The target was a bacterial gamma-butyrobetaine hydroxylase-like N-terminal domain-containing protein.

Target sequence: MAPDPRVYPSDIGPSEDERNLRVVWGDGVVSEYDPRSLRILCPCAGCVDEMTGERTLKAETVERGVYPTAIHYVGQYALQFVWSDGHSTGLYTFEYLREIWDRSVHEA

Starting minibinder sequence: GEYTYRANGSTLRFRADGGMLTLLEAPKTKADARILIAMMRRDFSEASVSIIRFMAAMTIARRQQ

All structures and effects described here were computed by a predictive model, and none was checked by experiment.

Round 1 made the changes Ala47Val and Ala57His in the binder's second helix, and predicted affinity decreased. The alanines had rested against the target's Tyr73 and Glu18, respectively. Larger side chains may have crowded these spots, but the variant could not be placed reliably on the target. The starting design remained the incumbent.

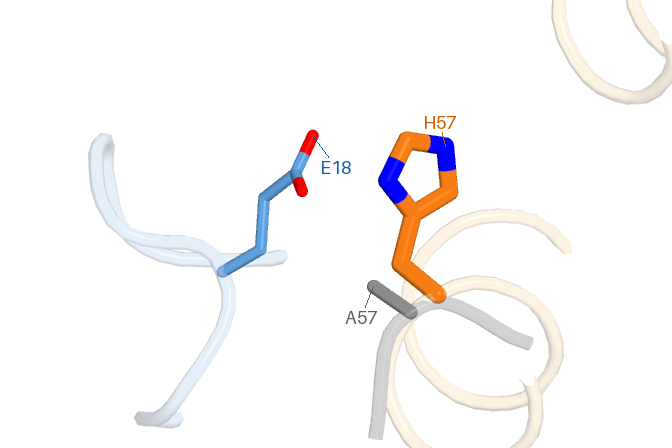
Ala57His is shown with the old side chain in gray, the new one in orange and the target's Glu18 in blue. Here and below, any dashes link polar atoms that lie close in one sampled model; a bond that most other predictions lack is treated as absent in the text.

Round 2 paired Phe54Gln with Gln65Asn, and computed binding went down sharply. From the second helix, Phe54 had contacted the target's Gly13, Pro14, Asn20, Leu21, Pro68 and Ile71, whereas the binder's terminal Gln65 had no lasting partner. No dependable complex emerged, plausibly because a polar amide suited that largely nonpolar patch poorly.

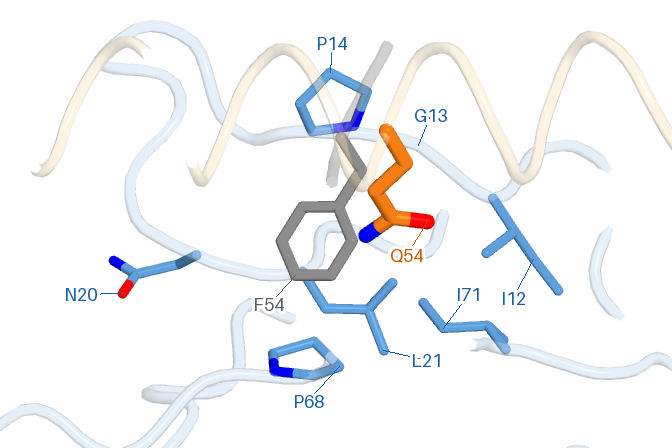
Phe54Gln is shown among target residues including Pro14, Leu21, Pro68 and Ile71.

In round 3, Ile51Thr and Met58Ile had a negative predicted effect. On the second helix, Ile51 had nestled against the target's Ile12, Ile71 and Tyr73, and Met58 against its Arg19. Lost hydrophobic contact or an awkward branched side chain could have been responsible, though the new arrangement was uncertain.

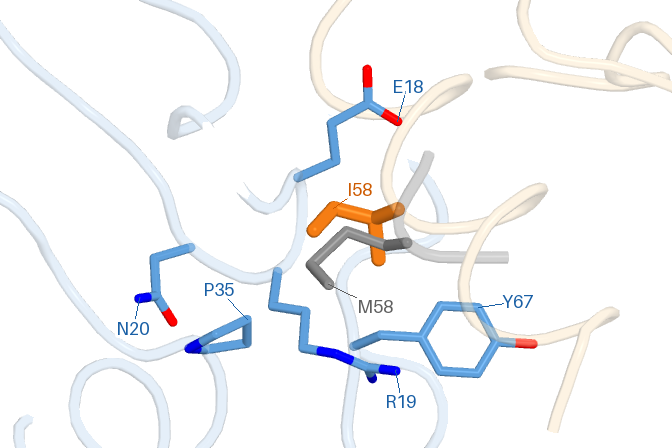
Met58Ile appears near the target's Arg19, Pro35 and Tyr67.

Round 4 tried Ser50Arg alone, and predicted affinity increased. The serine, in the second helix, had hydrogen-bonded to the backbone of target Ile12. Arginine instead lay against the target's Asp11 and Pro14 and formed a salt bridge with Asp11. The binder's Arg53 also gained a salt bridge to target Glu18, while its Phe54 lost touch with target Gly13. Charge pairing probably explained the gain, and this variant became the incumbent.

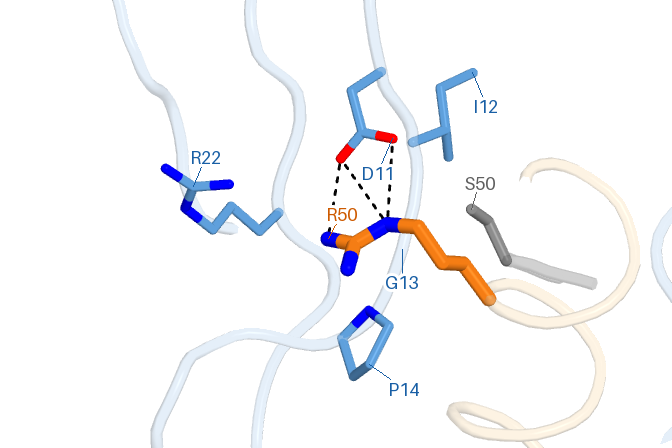
Ser50Arg is drawn beside the target's Asp11, Ile12 and Pro14.

Round 5 combined Leu23Ser with Arg50Leu and was far inferior by the score. Leu23, in the binder's third strand, had shared a backbone hydrogen bond with target Thr69. The binding mode was unresolved, but serine may have loosened that strand, and leucine could not retain the salt bridge to target Asp11.

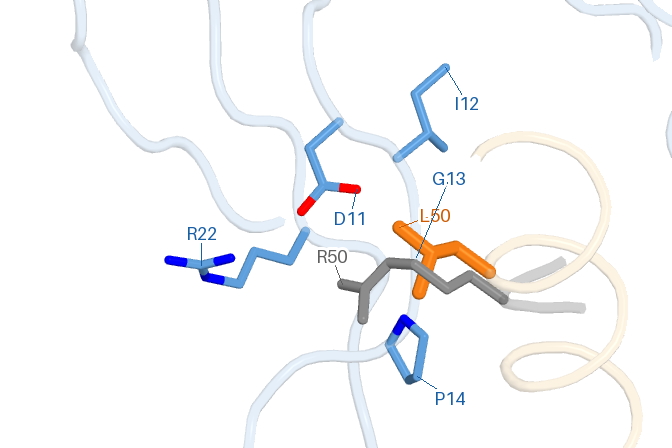
Arg50Leu is shown with the target's Asp11, Pro14 and Arg22.

With Met55Ile in round 6, computed binding was essentially unchanged. Both side chains reached from the second helix to the target's Thr69, Ala70 and Ile71, suggesting that either medium-sized hydrophobic residue could cover this stretch of strand. The incumbent kept methionine.

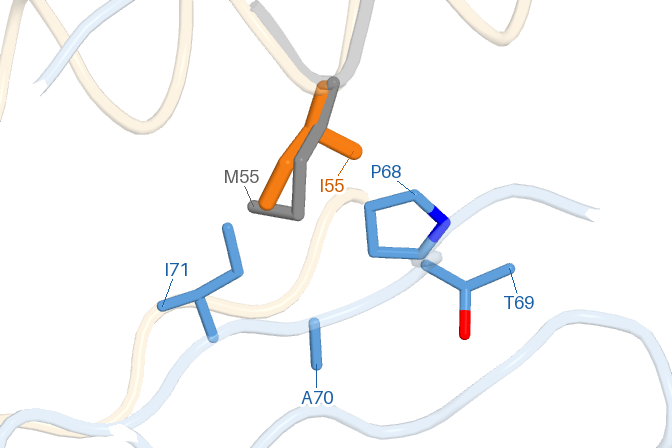
Met55Ile appears alongside target residues Pro68 through Ile71.

Round 7 introduced Arg53Met and Met55His, and the predicted effect was strongly negative. The helical Arg53 had touched target Pro14 and paired with target Glu18, whose charge methionine could not match. Histidine meanwhile put a polar ring at a hydrophobic position. Without a trustworthy model of the complex, either explanation remained possible.

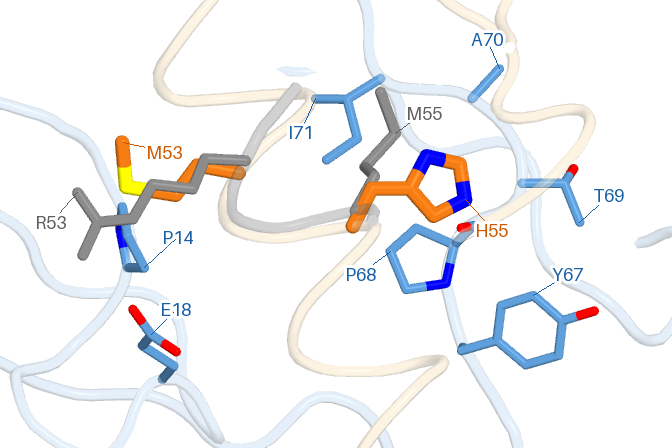
Met55His and Arg53Met are drawn with the target's Pro14, Glu18 and Tyr67 through Ile71.

For Leu23Gln and Met58Phe in round 8, predicted affinity decreased steeply. In the incumbent, Leu23 paired through its backbone with target Thr69, and Met58 lay against the target's Arg19 and Tyr67. A disturbed strand or an ill-fitting rigid ring might have accounted for the loss, but the new contacts could not be assigned.

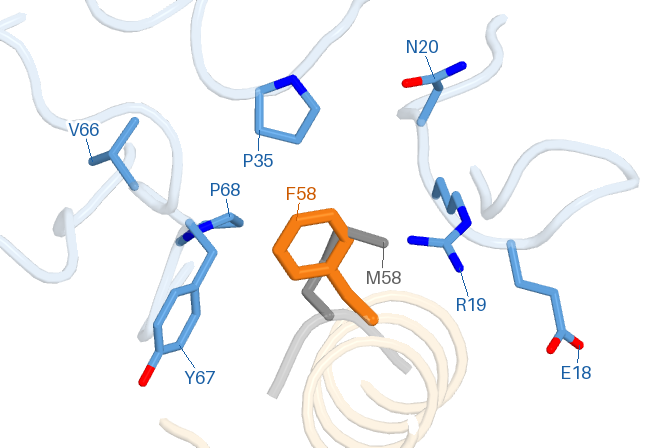
Met58Phe is shown near the target's Arg19, Pro35 and Tyr67.

Round 9 brought Gly19Ser and Met58Asp, and computed binding went far down. The binder's loop residue Gly19 had made a backbone hydrogen bond with target Tyr73, perhaps in a conformation less accessible to serine. Aspartate was also shorter than methionine and may have been repelled by target Glu18. No reliable structure distinguished these ideas.

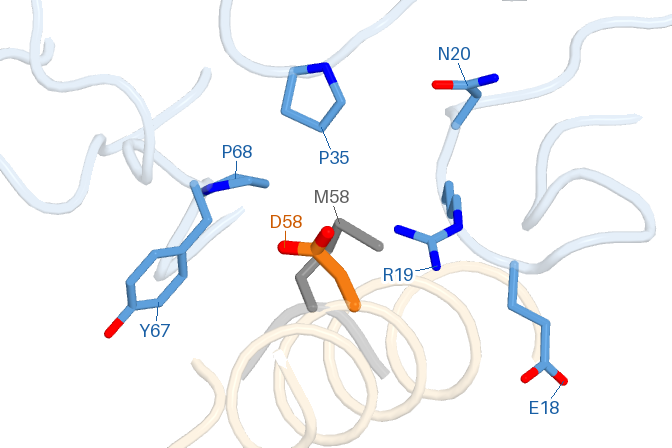
Met58Asp appears with the target's Glu18, Arg19 and Tyr67.

The round 10 variant, Thr22Ile with Arg50Ser, was inferior by the score. On the third strand, isoleucine touched target Ala70 as threonine had. Serine returned to the backbone of target Ile12, giving up the salt bridge to target Asp11, and among other shifts the binder's Arg53 lost its bridge to target Glu18. This mirrored round 4, making position 50 the likelier cause.

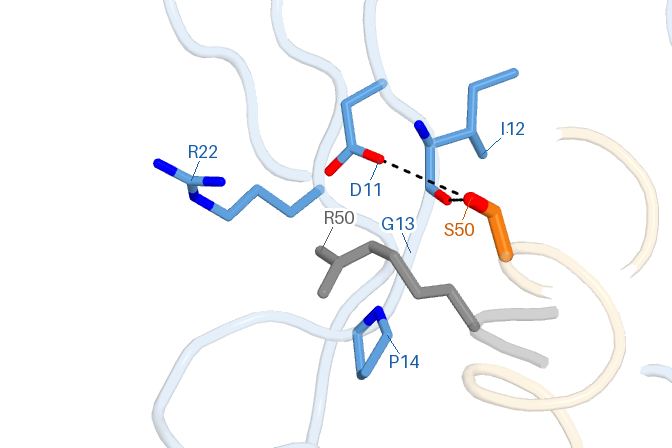
Arg50Ser is drawn beside target residues Asp11 through Pro14.

Round 11 joined Leu21Trp to Phe54Gln, with a large negative predicted effect. The binder's Leu21, in the third strand, had bonded backbone to backbone with target Ile71. As in round 2, the variant had no well-defined placement, which pointed to the missing aromatic ring, although the bulky tryptophan could also have contributed.

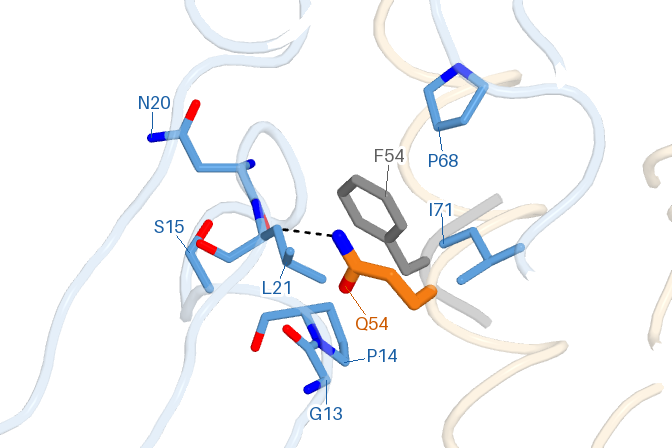
Phe54Gln appears amid the target's Pro14, Asn20, Leu21, Pro68 and Ile71.

Round 12 tested Arg50Asn and Met58Arg, and computed binding went up. Asparagine held target Asp11 through a hydrogen bond in place of the salt bridge. Arg58 kept methionine's contacts with the target's Arg19 and Tyr67 and added a hydrogen bond to the backbone of its Glu18, as a long side chain with a polar tip can. Elsewhere, binder Met55 reached target Pro68, and binder Arg62 traded a hydrogen bond to the target's Gly65 backbone for a salt bridge with its Glu63. Neither change was tested alone, and both entered the incumbent.

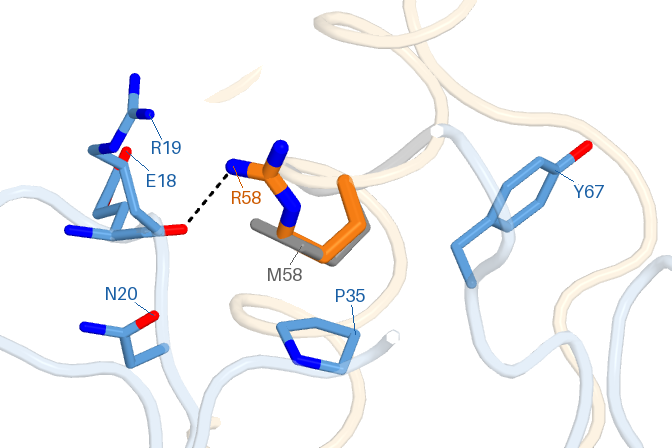
Met58Arg is shown with the target's Glu18, Arg19, Pro35 and Tyr67.

In round 13, Met20Gln and Arg53Tyr left predicted affinity about level. On the third strand, glutamine preserved methionine's contact with target His72. Tyrosine gave up target Pro14 and replaced the salt bridge to target Glu18 with a hydrogen bond, while the binder's Lys30 and Arg34 formed bridges to that glutamate, possibly compensating. Neither change was kept.

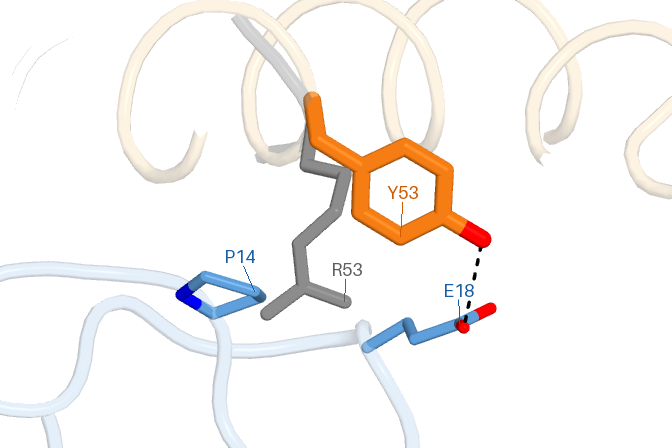
Arg53Tyr is drawn with the target's Pro14 and Glu18.

Round 14 made the single change Phe54Tyr, and the predicted effect was negative. Both rings touched the target's Pro14, Asn20, Leu21, Pro68 and Ile71, so the contacts did not explain the difference. Burying a hydroxyl in mostly nonpolar surroundings may have carried a cost.

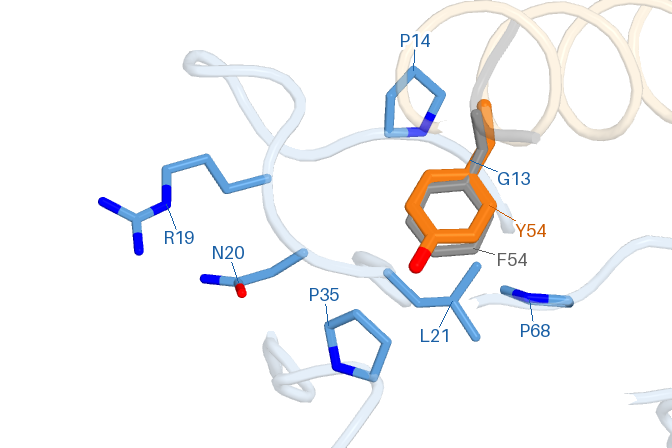
Phe54Tyr is shown among the target's Pro14, Asn20, Leu21 and Pro68.

Asn50Ser and Ala56Ile followed in round 15, and computed binding went down markedly. Asn50 had hydrogen-bonded to target Asp11, while Ala56, on the same helix, had no consistent target contact. The complex was too uncertain to interpret, but serine may have fallen short of the aspartate, and isoleucine may have disturbed the binder's own packing.

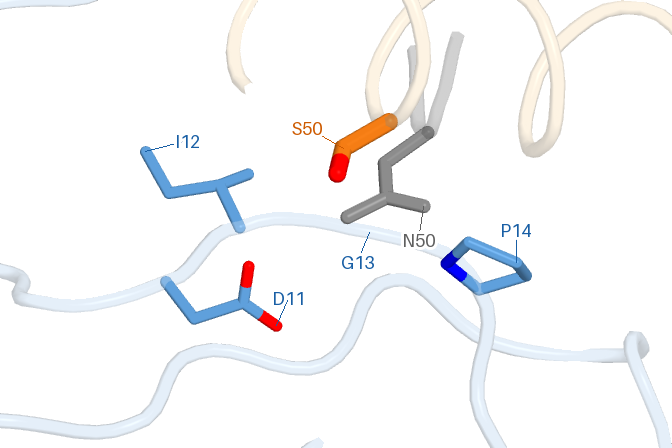
Asn50Ser appears next to target residues Asp11 through Pro14.

Round 16 tried Met55Trp, which was far inferior by the score. Methionine had fitted against target residues Pro68 through Ile71, and the tryptophan variant found no convincing fit. Since isoleucine had been tolerated earlier, the large ring was probably too bulky for this space.

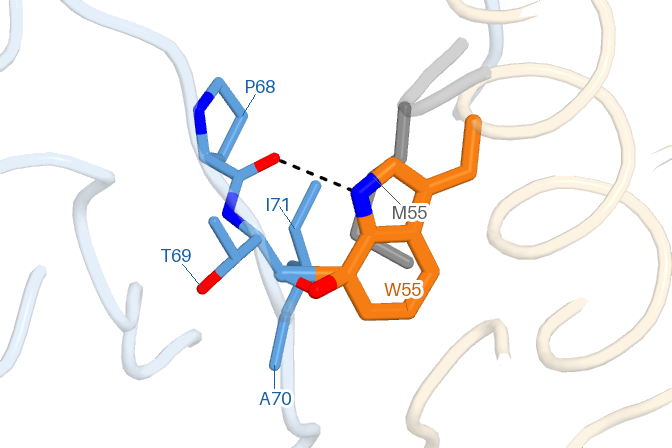
Met55Trp is drawn beside the target's Pro68, Thr69, Ala70 and Ile71.

Round 17 combined Met20Lys and Arg62Ala, and predicted affinity increased. Lysine lay against target His72, as methionine had. Alanine, on the second helix, kept contact with target Tyr67 but lost arginine's contact with target Gly65 and its salt bridge to target Glu63. These contacts offered no clear reason for the gain, and the two changes entered the incumbent together.

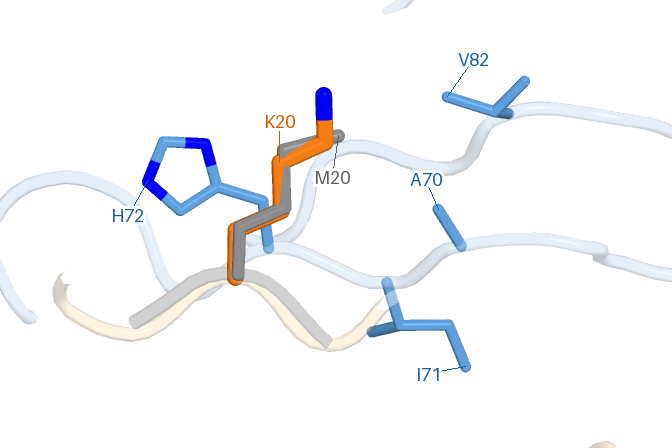
Met20Lys is shown near the target's Ala70, Ile71, His72 and Val82.

That incumbent was the best design overall and far superior to the start by the score. It differed from the start by Met20Lys, Ser50Asn, Met58Arg and Arg62Ala.

Final sequence: GEYTYRANGSTLRFRADGGKLTLLEAPKTKADARILIAMMRRDFSEASVNIIRFMAARTIAARQQ

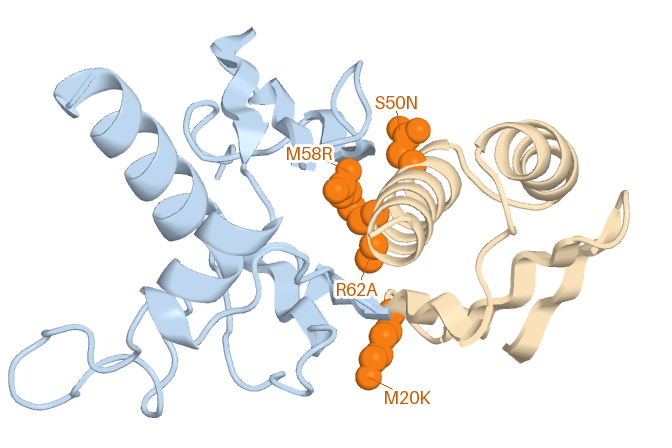
The final complex is shown with the target in pale blue, the binder in pale orange and the side chains that differ from the start as orange spheres.

Overall, the predictions favored a binder whose Gly19, Leu21 and Leu23 paired through their backbones with the target's Tyr73, Ile71 and Thr69, beside a helix with a hydrophobic face. On that face they favored phenylalanine at 54, methionine or isoleucine at 55 and probably a nonpolar residue such as isoleucine at 51.

Around this core, the preferred binders had arginine or asparagine at 50 to engage target Asp11, and a partner for target Glu18 at 53. The best also had arginine at 58 reaching the target's backbone, with lysine at 20 and alanine at 62, although each of these arrived as part of a pair. The clearest things to avoid in the binder were tyrosine at 54, tryptophan at 55 and serine at 50. Paired changes also argued, less directly, against polar residues on the hydrophobic face, against branched, aromatic or acidic residues at 58, and against replacing the glycine and leucines that paired with the target's strand.